User: The target is a carboxymuconolactone decarboxylase-like domain-containing protein from Methanobacteriaceae: MNTAHENCKINVEEILKKINSYFGFVPKIFQVLSENPPALKVYFDKVEVMMVDDTLPPLTKEFVSIGAAAALGSPHCLNTHLEVASEFGATNEQLLLAIILGTTIAETTALSKSLRVYDEFKKD

The starting binder is a nanobody: QVQLQESGGGLVQAGGSLRLSCAASGNFFSNAILGWYRQAPGKEREFVAAILTPAYTNYADSVKGRFTISRDNAKNTVYLQMNSLKPEDTAVYYCASPRLGYWGQGTQVTVSS

Predicted starting complex, target first:
Amino acid sequence: MNTAHENCKINVEEILKKINSYFGFVPKIFQVLSENPPALKVYFDKVEVMMVDDTLPPLTKEFVSIGAAAALGSPHCLNTHLEVASEFGATNEQLLLAIILGTTIAETTALSKSLRVYDEFKKD
Amino acid sequence: QVQLQESGGGLVQAGGSLRLSCAASGNFFSNAILGWYRQAPGKEREFVAAILTPAYTNYADSVKGRFTISRDNAKNTVYLQMNSLKPEDTAVYYCASPRLGYWGQGTQVTVSS
């Protein structure tokens, strides 16, 4: 009885140790998700699957993540991926370019939507 | 309290091979990124290779195709297999987890022509 419950129980502590090893700390999203162990496990397993996927080189994956985090304005995600990319040999020039590319996309989106409204406003 | 200790350096002729080892001790977590860095005399330390998992590795352009990084979590050891060595590879090689603040003492690799 107790063995079956223990075998089904998600080992949150082991998941958090893995996270701490990878990031150097446990990001808040994982701390809060640990209150729902199935949600924590599913989310972390997805992150792990993406890490081991070899369709893109690791540094390419980090630059994609840096651009996305920069565009969304997510400072914790941005810092994490900057550090990982740096540990995999990215130069500061490359890191800054990835940020600029991501934020340029966000700027372009806001500008495009605003200028469409302005054009409609001008039609009288 | 974590220590990284490199070994396997030495003198080798151009075209030869060496295998560097980095043993980690203490409370080192198996999921930490470990890398190899090198510093030639009078030059800045430069990135060589890093590994998290066998599928998550990266290499400096100057060593791609010649060097292979690998990891044995059961032994808490990371390896750098260096093939087709060139005189330009001469440097002190450091094992490190820079994000966690750990660096080894370095091992000398000398490649003669």

What does the site look like?

Advisor: It is mostly helical. The target presents nonpolar surface at Y22, F23, M51, V52, P58, V84 and F88, alongside acidic E62, E83 and E87. Numbering runs sequentially along each chain, without an antibody scheme. All structures and effects here come from prediction, and none from a binding measurement.

User: What does F29T do in the nanobody's CDR1?

Advisor: Predicted affinity is essentially unchanged. F29 rests against target S21, whereas threonine finds no lasting partner, and binder N31 also loses target K18. Both contacts seem dispensable. The starting sequence remains the working design.

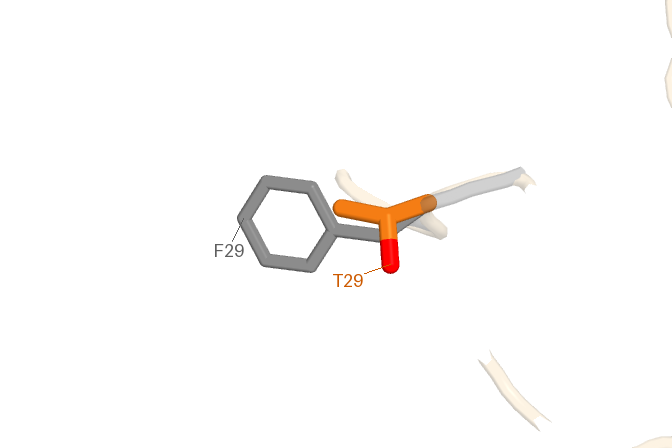
F29T, with the old binder overlaid on the new pose, uses gray for the old side chain and orange for the new, and no target residue (otherwise blue) is near enough to draw. Each close-up shows one of several predicted models, with close polar atoms joined by dashes; the description keeps to bonds found in a majority of the models.

User: And A32R, also in CDR1?

Advisor: This mutant is predicted to bind better and becomes the working design. Alanine grazes target S21 and arginine only grazes E87, but the pose shifts. Binder I33, L52 and T53 gain contacts with target E87, F88 and Y22, respectively. Binder N31 loses target K18, and binder Y37 and P98 lose their hold on E87. The benefit may come from this repositioning.

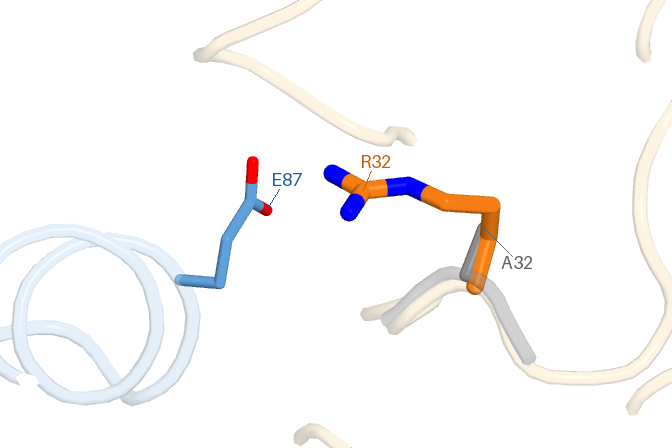
A32R is shown with target E87, the old binder overlaid on the new pose.

User: What about I51M with Y56L in CDR2?

Advisor: Predicted affinity decreases sharply, so the pair is dropped. Binder residue 51 brushes target F88 either way. Y56, however, lies against target M51, P58, K61 and F88 and hydrogen-bonds to E62, while leucine keeps only M51. Losing the ring and hydroxyl is the likelier cause.

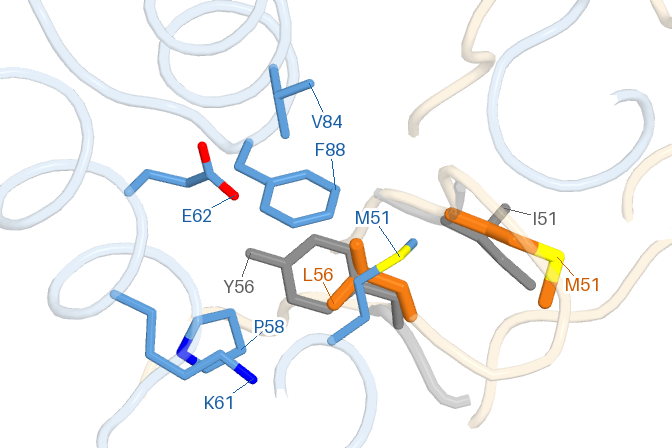
Y56L and I51M appear with target M51, P58, K61, E62, V84 and F88.

User: How does I51L fare with L100M in CDR3?

Advisor: The pair is computed to be neutral and is not kept. Binder residue 51 still skims target F88, and methionine gives up L100's faint contact with target E87. These similar hydrophobic side chains contribute little direct contact.

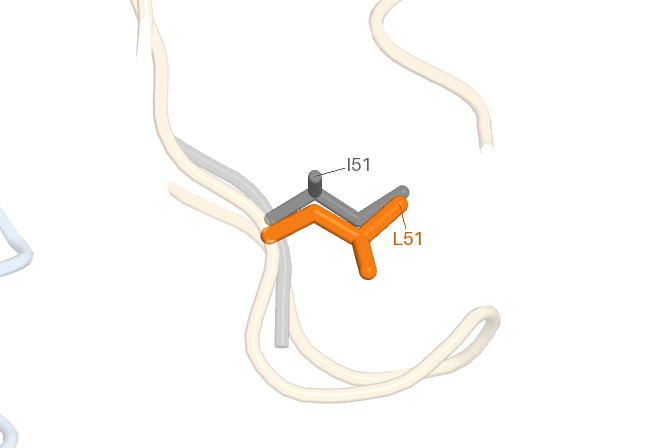
I51L is shown with no target residue close enough to draw.

User: What happens with Y56R and S97P?

Advisor: This is a much poorer predicted binder, with no reliable placement on the target, and it is discarded. Arginine replaces the well-embedded tyrosine ring, and proline removes the CDR3 hydroxyl that hydrogen-bonds to target E87 while constraining the backbone. Either could be responsible.

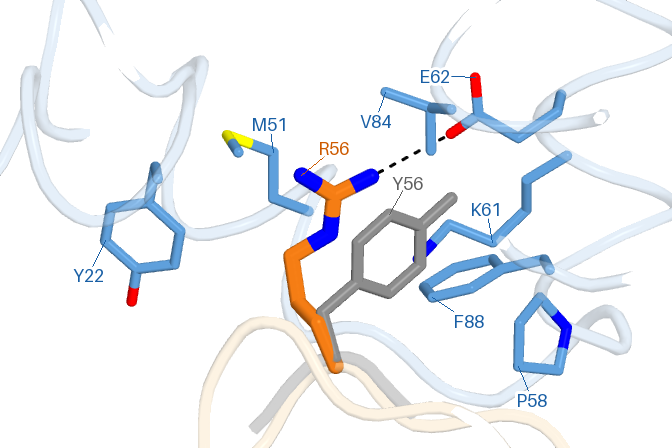
Y56R appears with target Y22, M51, P58, K61, E62, V84 and F88.

User: And T53I with Y56F, both in CDR2?

Advisor: Predicted binding stays about level, and the working design stands. Isoleucine contacts target Y22 as threonine does. Phenylalanine keeps target M51 and F88 and adds V84, but loses P58, K61 and the hydrogen bond to E62. Binder A55 gains target V52, while binder L52 loses F88.

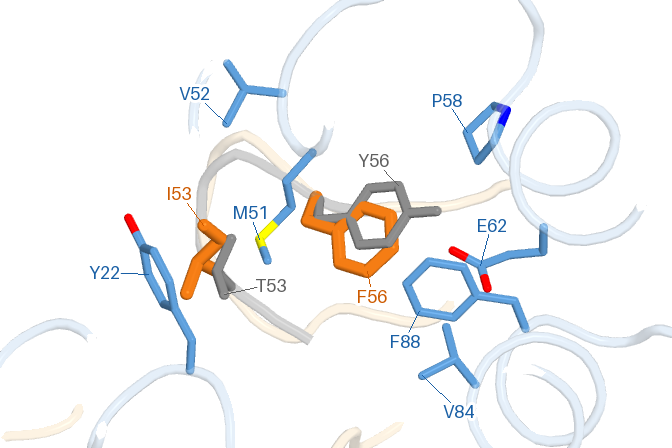
Y56F and T53I appear with target Y22, M51, V52, P58, E62, V84 and F88.

User: What does Y56F do alone?

Advisor: It is predicted to weaken binding and is rejected. The ring makes the same trade, and binder L52 again loses target F88. Tyrosine's hydroxyl, the partner of target E62, therefore appears useful. The comparison suggests that T53I offsets this loss in the double mutant.

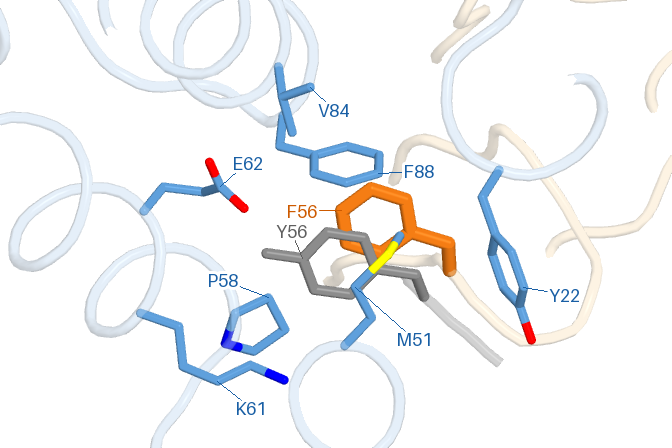
Y56F appears with target Y22, M51, P58, K61, E62, V84 and F88.

User: What about A50K in CDR2 with L100A?

Advisor: The combination is computed to be strongly unfavorable and is dropped, with no dependable pose. A50 sits against target F88, where a long, charged lysine may not fit. L100 only grazes target E87, though shortening it could also matter.

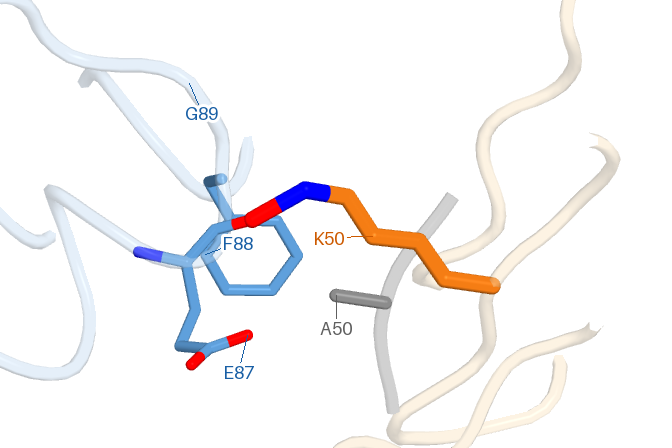
A50K appears with target E87, F88 and G89.

User: And L52D in CDR2 with R99F in CDR3?

Advisor: This mutant is predicted to bind far worse and is set aside. Its placement is uncertain. Aspartate puts a charge where leucine meets target F88. R99 lies along target E87 and hydrogen-bonds to it through the backbone, and phenylalanine removes a positive charge from that acidic area. Both are plausible liabilities.

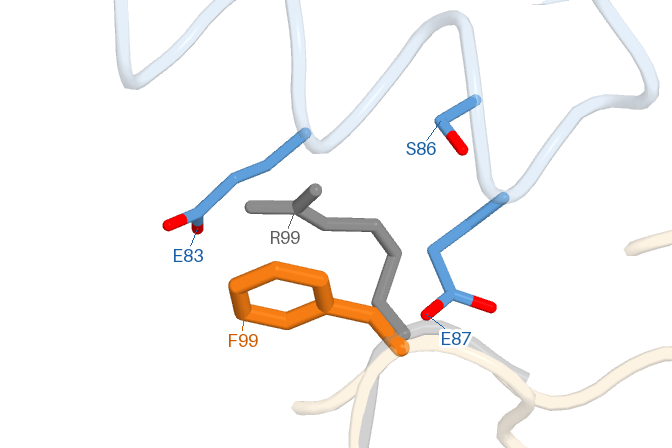
R99F, overlaid on the earlier design's pose, appears with target E83, S86 and E87.

User: How about I33Y in CDR1 with L100R?

Advisor: Predicted affinity hardly moves, so neither is adopted. Tyrosine retains I33's contact with target E87 but loses V84, and arginine brushes target E83 instead of E87. Binder R32 gains contact with target F23 and a hydrogen bond to its backbone, and binder L52 reaches V84, without net benefit.

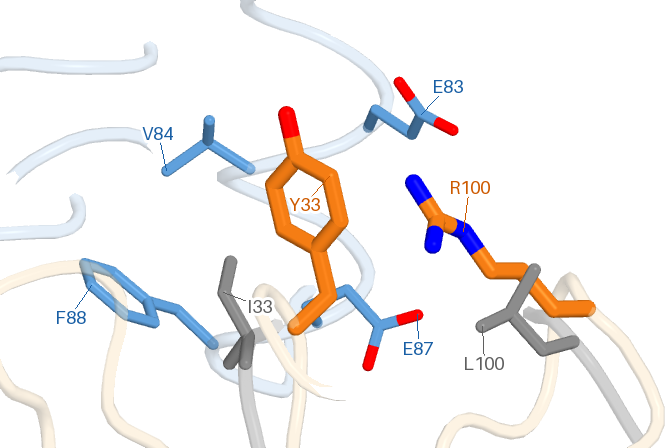
I33Y and L100R appear with target E83, V84, E87 and F88.

User: What do A50M and A55W do in CDR2?

Advisor: They are predicted to weaken binding greatly and are not retained. The complex cannot be modelled with confidence. A50 meets target F88, and A55 lightly touches target M51 and V52. Both replacements add bulk, so crowding at either position is possible.

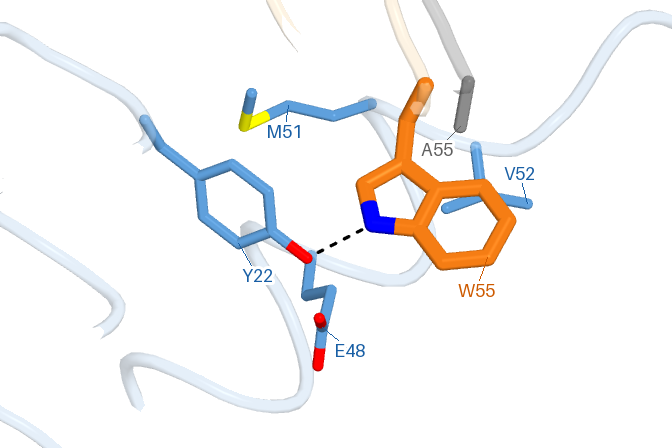
A55W appears with target Y22, E48, M51 and V52.

User: And A55Y alone?

Advisor: It is an equivalent predicted binder, leaving the working design as it is. Tyrosine settles against target V52, where alanine only skims M51 and V52. A ring apparently fits here but brings no advantage.

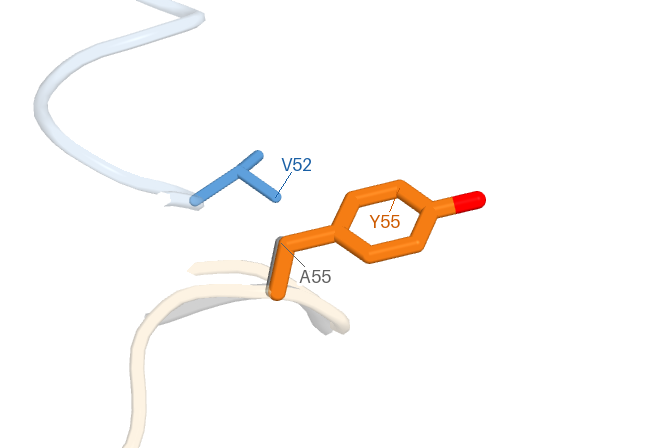
A55Y appears with target V52.

User: What about N31Q in CDR1?

Advisor: The substitution is computed to be neutral and is left out. Asparagine grazes target S21, F23 and G24, and the longer amide grazes just the latter two, forming no firm contact.

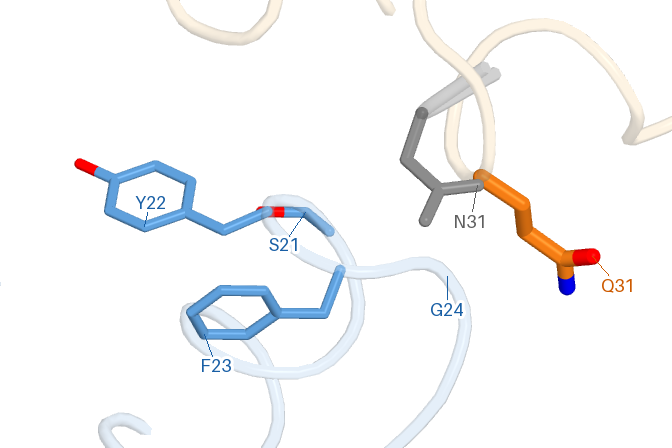
N31Q appears with target S21, Y22, F23 and G24.

User: How do Y56W and S97Q fare?

Advisor: Predicted affinity decreases steeply, no trustworthy pose emerges, and both are discarded. Tryptophan is bulkier than tyrosine and lacks the hydroxyl that bonds to target E62. Glutamine may not reproduce serine's hydrogen bond to target E87. Their effects cannot be separated.

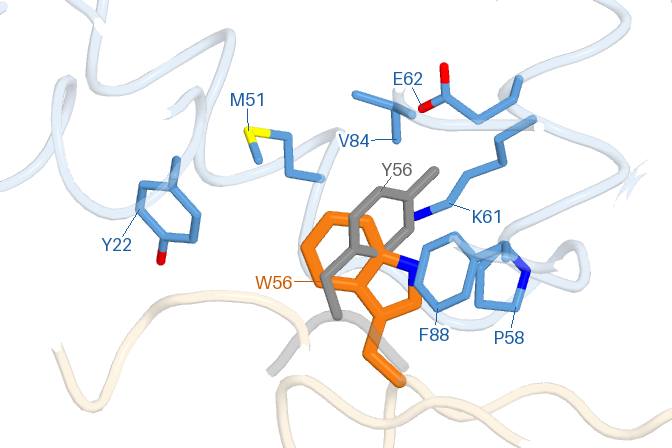
Y56W appears with target Y22, M51, P58, K61, E62, V84 and F88.

User: And A55V with L100F?

Advisor: This is a better predicted binder and becomes the working design. Valine turns alanine's glancing contacts into packing against target Y22, M51 and V52, while phenylalanine merely brushes target E83 and E87. Binder L52, T53 and P54 gain target V84, M51 and Y22, respectively. A compact branched side chain plausibly suits this nonpolar patch, although neither substitution is tested alone.

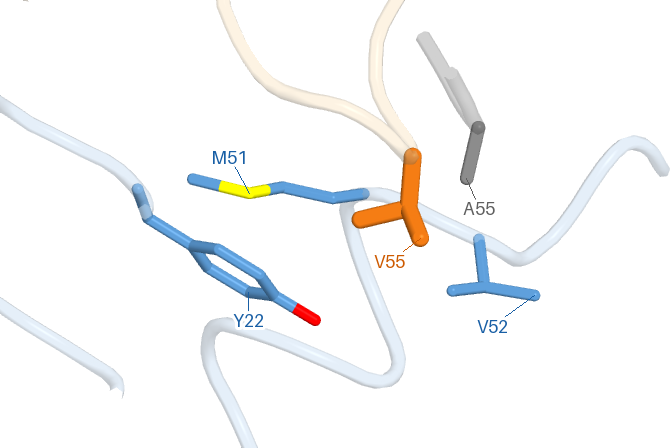
A55V appears with target Y22, M51 and V52.

User: What does P54V do in CDR2?

Advisor: Predicted affinity decreases, so proline stays. It rests against target Y22, whereas valine makes no persistent contact, and a salt bridge gained between binder R99 and target E83 does not compensate. Proline may also help hold the loop's shape.

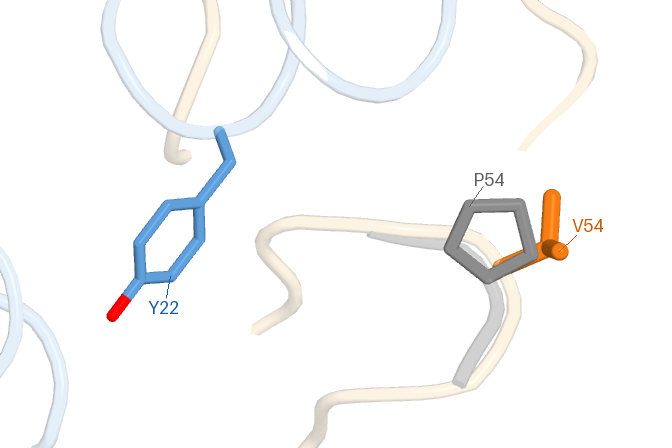
P54V appears with target Y22.

User: And L52A?

Advisor: The substitution is computed to be favorable and joins the working design. Leucine contacts target V84 and F88, while alanine keeps only F88. The contacts do not explain the gain, though a smaller side chain might relieve crowding.

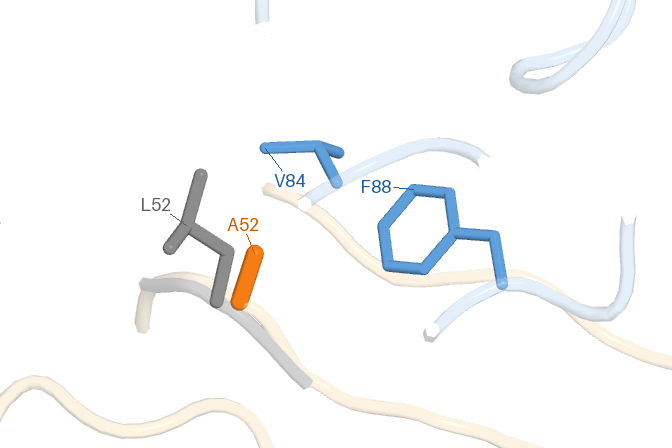
L52A appears with target V84 and F88.

User: What about S97K with P98K in CDR3?

Advisor: Together they are predicted to strengthen binding, and both are kept. K97 trades serine's hydrogen bond to target E87 for a salt bridge with E83. Where proline only grazes E87, K98 hydrogen-bonds to it through a backbone NH that proline lacks, and also bonds to the backbone of target A90. Binder N31 gains a hydrogen bond to target E83, and binder Y56 and R71 gain bonds to the backbones of target P58 and S21. Positive charge plausibly suits this acidic surface, but the credit cannot be divided.

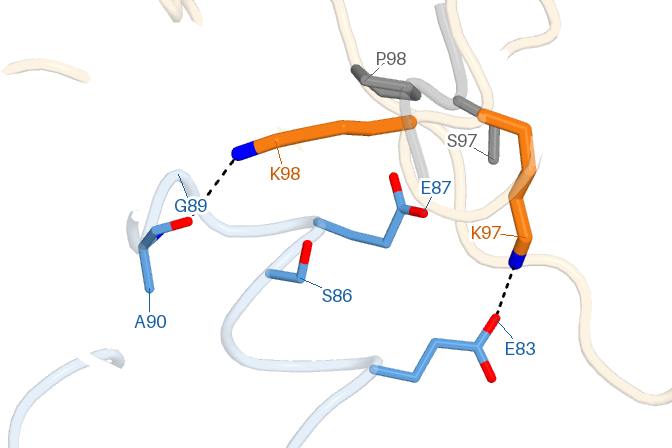
P98K and S97K appear with target E83, S86, E87, G89 and A90.

User: Which design comes out best overall?

Advisor: The one carrying A32R, L52A, A55V, S97K, P98K and L100F. It is predicted to bind far better than the start, with a confidently modelled interface.

Its sequence is: QVQLQESGGGLVQAGGSLRLSCAASGNFFSNRILGWYRQAPGKEREFVAAIATPVYTNYADSVKGRFTISRDNAKNTVYLQMNSLKPEDTAVYYCAKKRFGYWGQGTQVTVSS

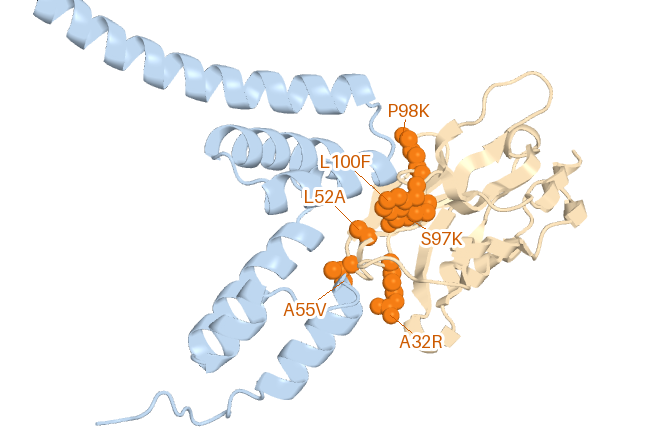
The final complex shows the target in pale blue, the binder in pale orange and the side chains changed from the start as orange spheres.

User: What does this target want from a binder?

Advisor: The predictions favor a closely fitting CDR2 and a positively charged CDR3. Binder Y56 is central, with its ring among target M51, P58, K61 and F88 and its hydroxyl bonded to E62. Small alanines at binder positions 50 and 52 meet target F88, alongside binder F47 and N58. Binder T53, P54 and V55 cover the nonpolar patch formed by target Y22, M51 and V52.

In CDR3, K97, K98 and R99 engage target E83 and E87 through salt bridges and backbone hydrogen bonds. Binder R32 seems to help indirectly through the pose, while positions 29, 31 and 100 tolerate several side chains.

The predictions argue against replacing binder Y56 or P54. Bulk at binder position 50, negative charge at 52 and an aromatic ring in place of R99 are also best avoided, though each of these is seen only alongside another substitution.